Biochemist: How does a binder grip a site that mixes strand backbone, which needs hydrogen-bond partners, with greasy side chains and scattered charges? The target is a GIY-YIG domain-containing protein from Desulfovibrionaceae, and the binder is a nanobody.

Target: MTPDSWQVYLLECADGTLYCGITCDMERRLAQHNGAAPGGARYTRGRRPVRLLASRACSCKADALRLECAIKAKPRHAKITFLLEGEKKQC

Starting nanobody: QVQLVESGGGMVQPGGSLRLSCAASGFTISKYSMSWVRRAPGKGPEWVSTILSSGGTTNYADSVKGRFTISRDNAKNTLYLQMNSLKPEDTALYYCAAWSETSPSVHWGQGTQVTVSS

Backbone model:
């Protein structure tokens, strides 16, 4: 197993908006966003509770950053499915 | 090898109910979070619901909240979507997807058609 388990994730905020981010520890990151641990984001702090809708593991941080950027450019209703479909892993 | 197969779709009148199944083979769904996604004619894909791998947390799109219920049966390795109070707007091809925090692979089914029409 690789030691770096970067993932891209999508949260639904209380106001219905979506938040896209990356993390190597989804459970802790979700707790941070919801205020159960320090280190959340300003955007989600005012829109709690937030809920994890989907995430996707990437092989490295650079790939996670690229996927995050691509997701942010998609319309709201397409973000989750784009994250899940993503680029097929072609090695 | 790894496969998700949806079933339970069909034609139903508005107000009716259907229960979709998504049977997994080649992997154990208990280690995965799972989602239902639908694609209506002429529209892009729409997320419907997610159940997290912990088994307790479920989330729904606003358009289906209160009408649809996602569940899983780990012993049968199967995901379900109970759809009640169906509307014509629910007409779509319904797919299941399985994803995890530890693997970049997302597993998709082929979809099952739901048609709600008077």
């Amino acid at each position: 197993m690789t030691p770096d388990s970067w993932q891209v994730y999508l949260l639904e905020c209380a106001d219905g908006t979506l938040y896209c981010g990356i993390t190597c520890d989804m459970e802790r990151r979700l707790a941070q966003h919801n205020g159960a641990a320090p280190g959340g984001a300003r955007y989600t702090r005012g829109r709690r509770p937030v809920r994890l809708l989907a995430s996707r593991a990437c092989s490295c941080k650079a790939d996670a950053l690229r996927l995050e950027c691509a997701i942010k450019a998609k319309p709201r209703h397409a973000k989750i499915t784009f994250l899940l479909e993503g680029e097929k892993k072609q090695c | 090898q790894v496969q998700l197969v949806e079933s339970g779709g069909g034609m139903v009148q508005p107000g009716g109910s259907l229960r979709l199944s998504c049977a997994a083979s080649g992997f154990t769904i208990s280690k995965y979070s799972m989602s239902w996604v639908r694609r209506a004619p002429g529209k892009g894909p729409e997320w419907v619901s997610t159940i997290l791998s912990s088994g307790g947390t479920t989330n729904y799109a606003d358009s289906v909240k209160g009408r649809f219920t996602i569940s899983r049966d780990n012993a049968k390795n199967t995901l379900y979507l109970q759809m009640n109070s169906l509307k014509p707007e629910d007409t779509a091809l319904y797919y299941c997807a399985a994803w995890s925090e530890t693997s970049p692979s997302v597993h998709w089914g082929q979809g099952t058609q739901v048609t709600v029409s008077s």

Structural biologist: Every structure and outcome here is a computed prediction, untested by experiment. Numbering runs sequentially along each chain, not by an antibody scheme. Mutations are in the binder, and each mutant is compared with the parent, the best design so far.

Biochemist: T102S changes a CDR3 threonine that grazes target Ala57. Is predicted binding better, worse or the same?

Structural biologist: About the same, so the parent stays. Serine grazes that alanine too, suggesting the methyl group adds little.

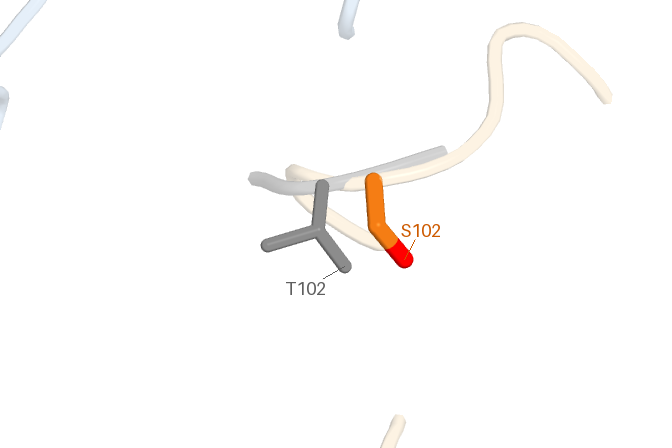
T102S, with no target residue near enough to draw; close-ups show old side chains in gray, new ones in orange and target residues in blue. Each close-up shows one of several predicted models, with close polar atoms joined by dashes; the text counts only contacts that most of the models share.

Biochemist: E101D shortens a CDR3 glutamate lying against target Gln7 and Met26. Is this a better predicted binder?

Structural biologist: No, they're on par. Aspartate only brushes target Gln7, Ser55 and Ala57, so glutamate's packing seems dispensable.

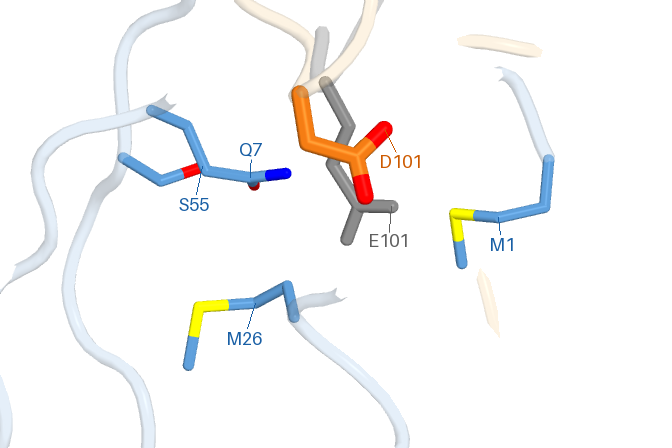
E101D beside target Met1, Gln7, Met26 and Ser55.

Biochemist: Does E101T, removing that same glutamate's charge, strengthen the modelled hold?

Structural biologist: No, it stays roughly where it was. Threonine still rests against target Gln7, and the charge appears to bring no net benefit.

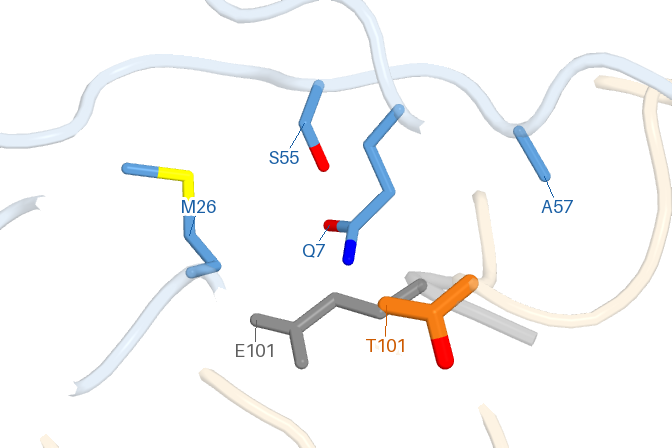
E101T beside target Gln7, Met26, Ser55 and Ala57.

Biochemist: In CDR3, Trp99 covers target Leu53, Ala54, Ser55 and Leu84, and Val106 also meets Leu84. How does W99Q+E101T+V106W compare with the parent?

Structural biologist: It is predicted to be far worse, with no reliable binding pose. E101T alone is tolerated, so I suspect the lost ring at 99, the added bulk at 106, or both.

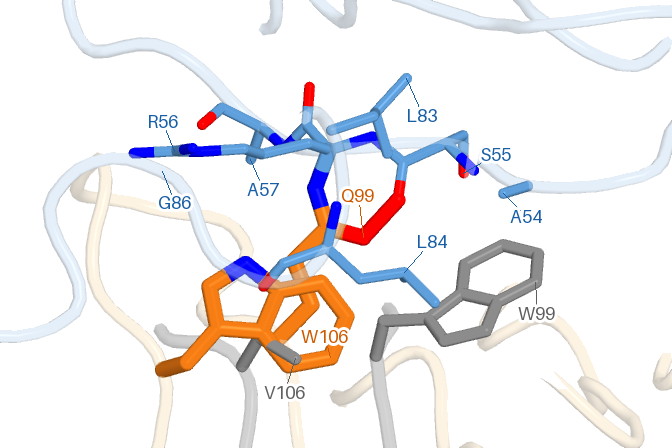
W99Q and V106W near target Ala54, Ser55, Arg56 and Leu84.

Biochemist: S100E+T102M+P104I alters two CDR3 residues that skim target Ala57, plus a proline whose backbone hydrogen-bonds to target Arg56. Is that a better binder?

Structural biologist: No, a much poorer one in the prediction, and its placement is uncertain. Proline may shape the loop for that bond, though these mutations cannot be separated.

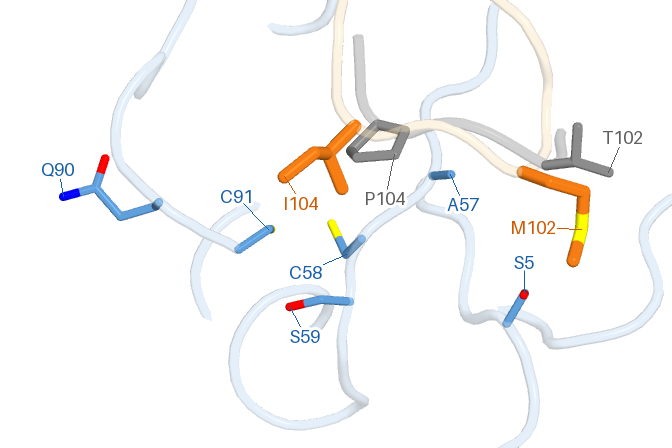
P104I and T102M near target Ser5, Ala57, Cys58 and Ser59.

Biochemist: Ser103 in CDR3 hardly reaches target Ala57. Does S103D strengthen binding?

Structural biologist: Yes, predicted binding improves, and this becomes the parent. Aspartate hardly reaches that alanine either, while framework Pro45 gains contact with target Glu85. A subtle repositioning is possible, but the local contacts don't explain the gain.

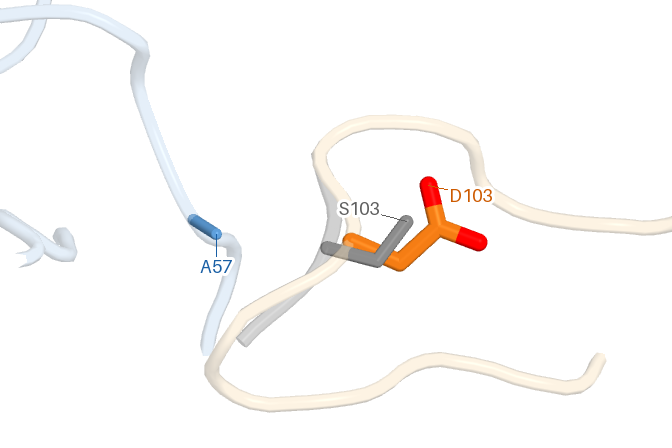
S103D beside target Ala57.

Biochemist: The binder's Val106 now sits against target Arg56 and Leu84. Is V106Y better, worse or the same?

Structural biologist: Far worse by prediction, without a dependable pose. The space between the target's strand and helix may be too tight for an aromatic ring.

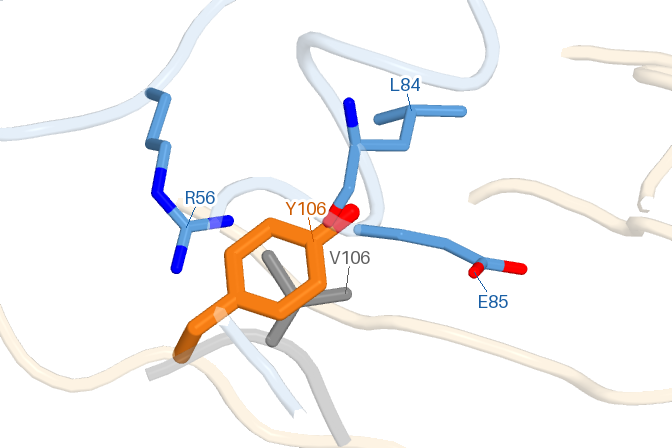
V106Y beside target Arg56, Leu84 and Glu85.

Biochemist: S53E+W99H+V106I changes that valine, the tryptophan spanning the target's strand and Leu84, and a CDR2 serine without lasting target contact. Does it make a better binder?

Structural biologist: Yes, it is predicted to, and all three carry forward. His99 hydrogen-bonds to the backbone of target Ser55 and still meets Leu84. Ile106 leans on target Arg56, and Glu53 finds no steady partner.

Elsewhere, binder Asn59 gains a hydrogen bond to target Leu53's backbone, Ser100 pairs backbone to backbone with target Ala57, and Pro104 meets target Cys58. Binder Val37 loses its packing against target Thr81, while Trp47 loses its packing and Thr50 its hydrogen bond with target Leu53. The smaller, polar histidine may let CDR3 settle along the strand, but no single mutation can take the credit.

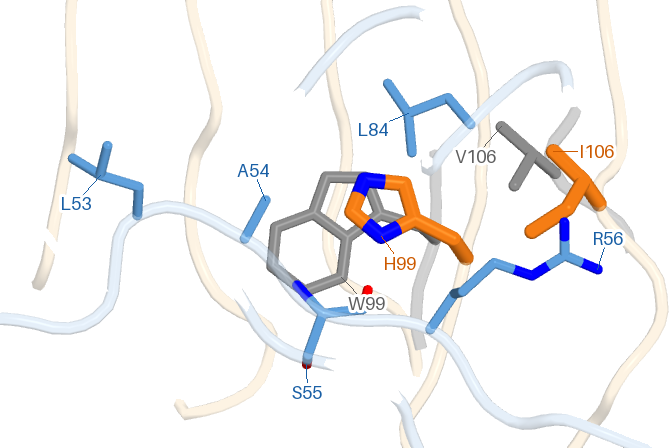
W99H and V106I beside target Leu53, Ala54, Ser55, Arg56 and Leu84.

Biochemist: In CDR2, Thr50 now brushes target Leu53 and Ala54, while Asn59 hydrogen-bonds to target Arg51 and the backbone of target Leu52 and Leu53. In CDR3, Glu101 meets target Gln7. Does T50I+N59Y+E101Y tighten the hold?

Structural biologist: No, predicted binding gets much weaker, with no trustworthy pose. Losing asparagine's bonds is a plausible cause, although the other mutations could contribute.

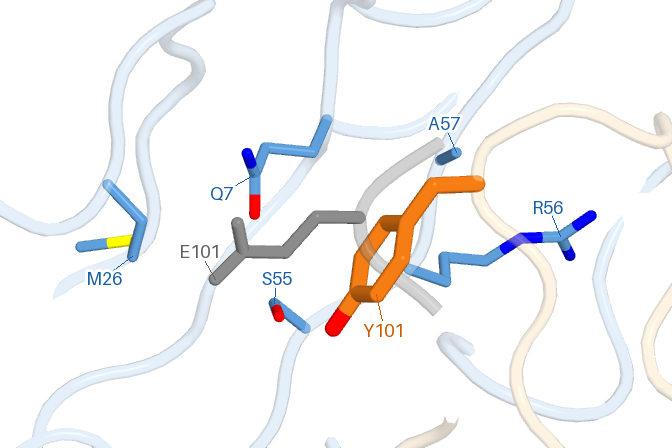
E101Y laid onto the parent's pose, near target Gln7, Met26 and Ser55.

Biochemist: Ser35 in CDR1 only just touches target Leu84. Where does S35N stand against the parent?

Structural biologist: Far worse, and the prediction cannot place it reliably. A larger polar group may fit poorly beside that leucine.

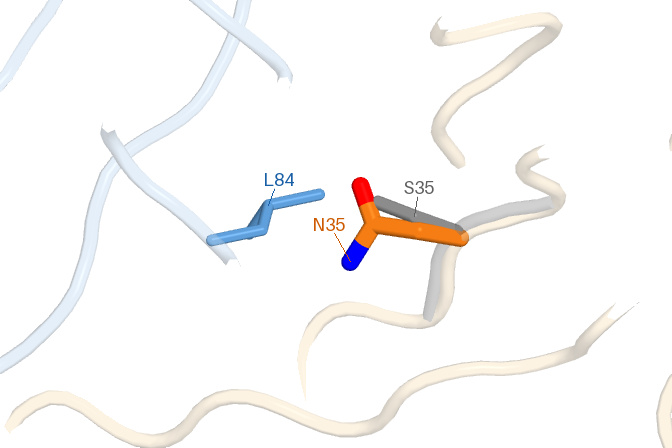
S35N laid onto the parent's pose, near target Leu84.

Biochemist: S35T+N59R+P104W replaces that serine, the hydrogen-bonding asparagine, and the proline contacting target Arg56, Cys58 and Ser59. Is this the better binder?

Structural biologist: No, it is predicted to be far poorer, with no settled pose. It may disturb both the CDR2 and CDR3 contacts, but I can't apportion blame.

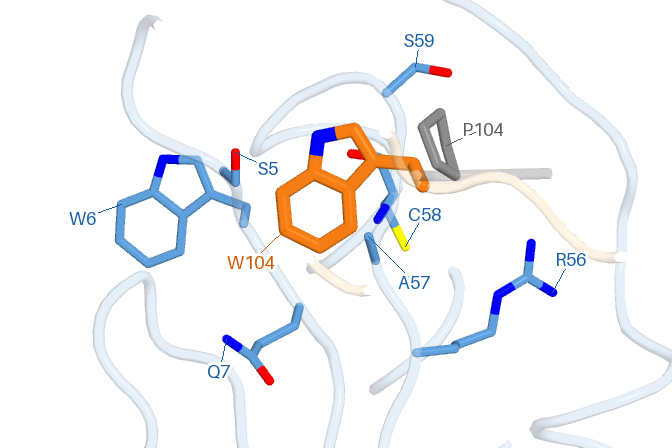
P104W laid onto the parent's pose, near target Arg56, Ala57, Cys58 and Ser59.

Biochemist: Does I106N, replacing the isoleucine against target Arg56, strengthen binding?

Structural biologist: No, modelled binding weakens sharply and the pose is uncertain. Taken with tyrosine's result, this suggests the position needs a modestly sized aliphatic group.

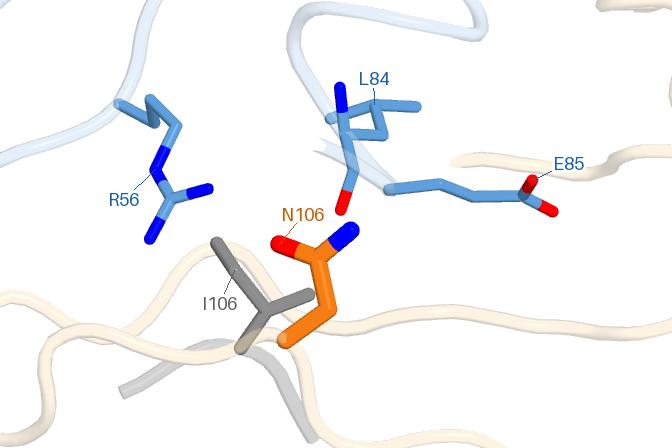
I106N laid onto the parent's pose, near target Arg56, Leu84 and Glu85.

Biochemist: N59M changes only the asparagine bonded to target Arg51, Leu52 and Leu53. Better, worse or the same?

Structural biologist: Far worse, with no convincing computed pose. Methionine lacks the amide that both donates and accepts hydrogen bonds, which probably explains the loss.

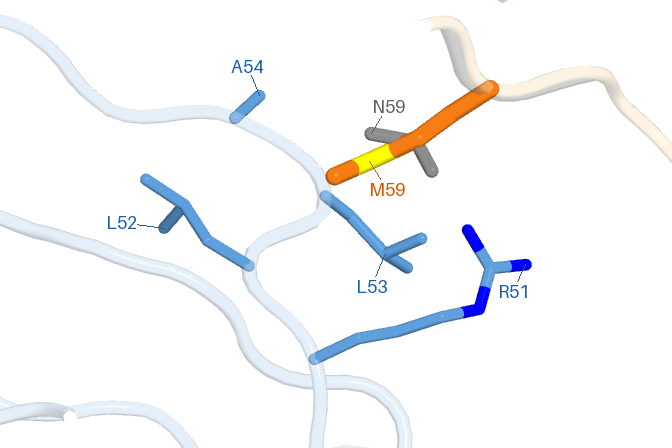
N59M laid onto the parent's pose, near target Arg51, Leu52, Leu53 and Ala54.

Biochemist: Is N59S, with a hydroxyl replacing that amide, a better binder than the parent?

Structural biologist: No, a far poorer one by prediction, again without reliable placement. Polarity alone seems insufficient, as serine is probably too short to bridge the same partners.

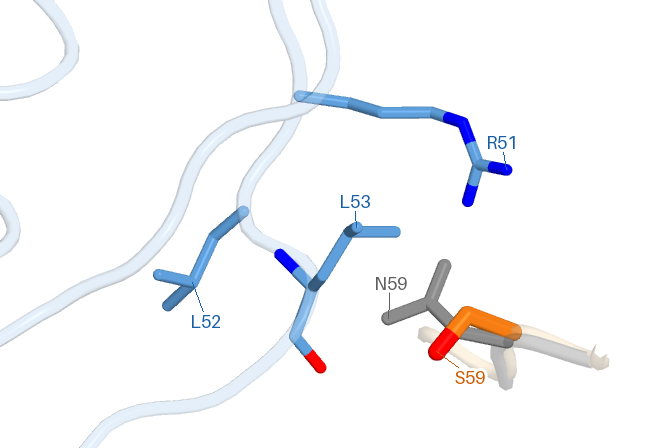
N59S laid onto the parent's pose, near target Arg51, Leu52 and Leu53.

Biochemist: S35G removes the side chain grazing target Leu84. Does that strengthen the hold?

Structural biologist: No, the predicted hold is much weaker, and no clear pose emerges. So slight a contact doesn't explain why both glycine and asparagine fare badly. Serine may support the nanobody's own structure.

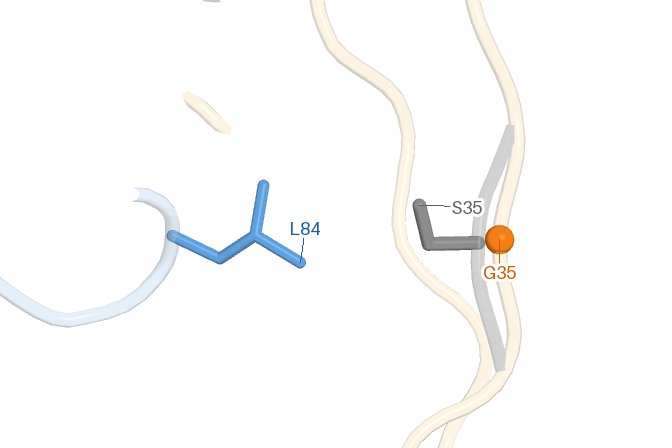
S35G laid onto the parent's pose, near target Leu84.

Biochemist: E101S trims the glutamate resting on target Gln7. How does it compare?

Structural biologist: Predicted binding is better, and this becomes the parent. Serine only skims target Ser5, Gln7 and Ala57, so no new bond explains it. A small neutral group may be easier to accommodate, although threonine brings no gain in the starting design.

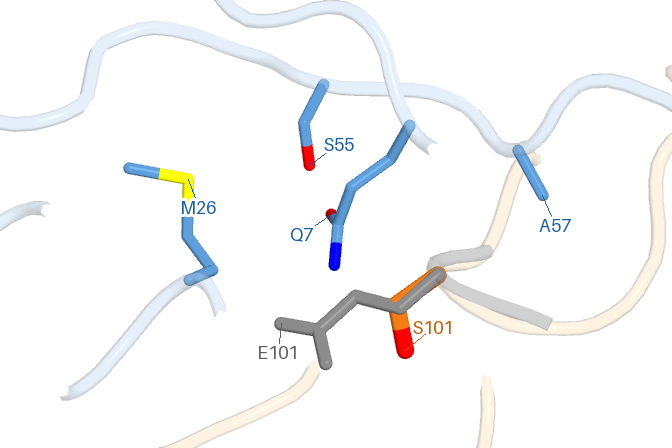
E101S beside target Gln7, Met26, Ser55 and Ala57.

Biochemist: Is S101D, replacing that lightly touching serine, a better binder?

Structural biologist: No, it is predicted to be far poorer, with no dependable pose. Aspartate is tolerated here in the starting design, so context seems to matter. Perhaps the loop, now carrying Asp103, cannot accommodate another charge so near its backbone.

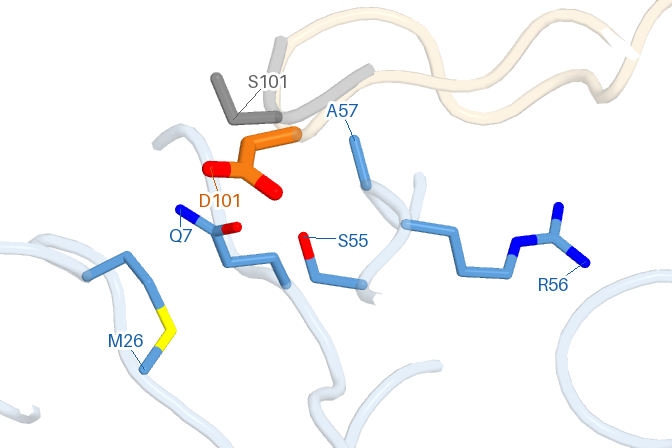
S101D laid onto the parent's pose, near target Gln7, Met26, Ser55 and Ala57.

Biochemist: Which design comes out best overall?

Structural biologist: S53E+W99H+E101S+S103D+V106I, which has a confidently modelled interface and is predicted to bind far better than the start.

Its sequence: QVQLVESGGGMVQPGGSLRLSCAASGFTISKYSMSWVRRAPGKGPEWVSTILESGGTTNYADSVKGRFTISRDNAKNTLYLQMNSLKPEDTALYYCAAHSSTDPSIHWGQGTQVTVSS

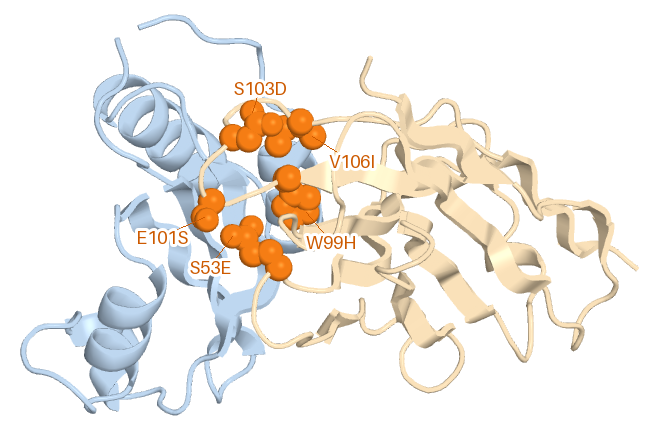
The whole final complex, with the target pale blue, the binder pale orange and side chains that differ from the start as orange spheres.

Biochemist: What does this target want from a binder?

Structural biologist: The predictions favor hydrogen bonds along its strand. Binder Asn59 engages target Arg51 and the backbone of target Leu52 and Leu53, and His99 bonds to target Ser55's backbone. The backbones of binder Ser100 and Pro104 meet target Ala57 and Arg56, respectively. The framework covers the helix, with Trp47 on target Ile80, Pro45 on target Thr81 and Glu85, Trp108 on target Leu84 and Glu85, and a salt bridge from Arg39 to that glutamate, though no mutant tests these.

In the binder, they favor asparagine at 59, serine at 35, valine or isoleucine at 106, serine at 101 and aspartate at 103. Histidine at 99 and proline at 104 are supported only by combined mutations. They disfavor losing the amide at 59, resizing Ser35, putting an aromatic or polar group at 106 and, in the final loop, placing aspartate at 101.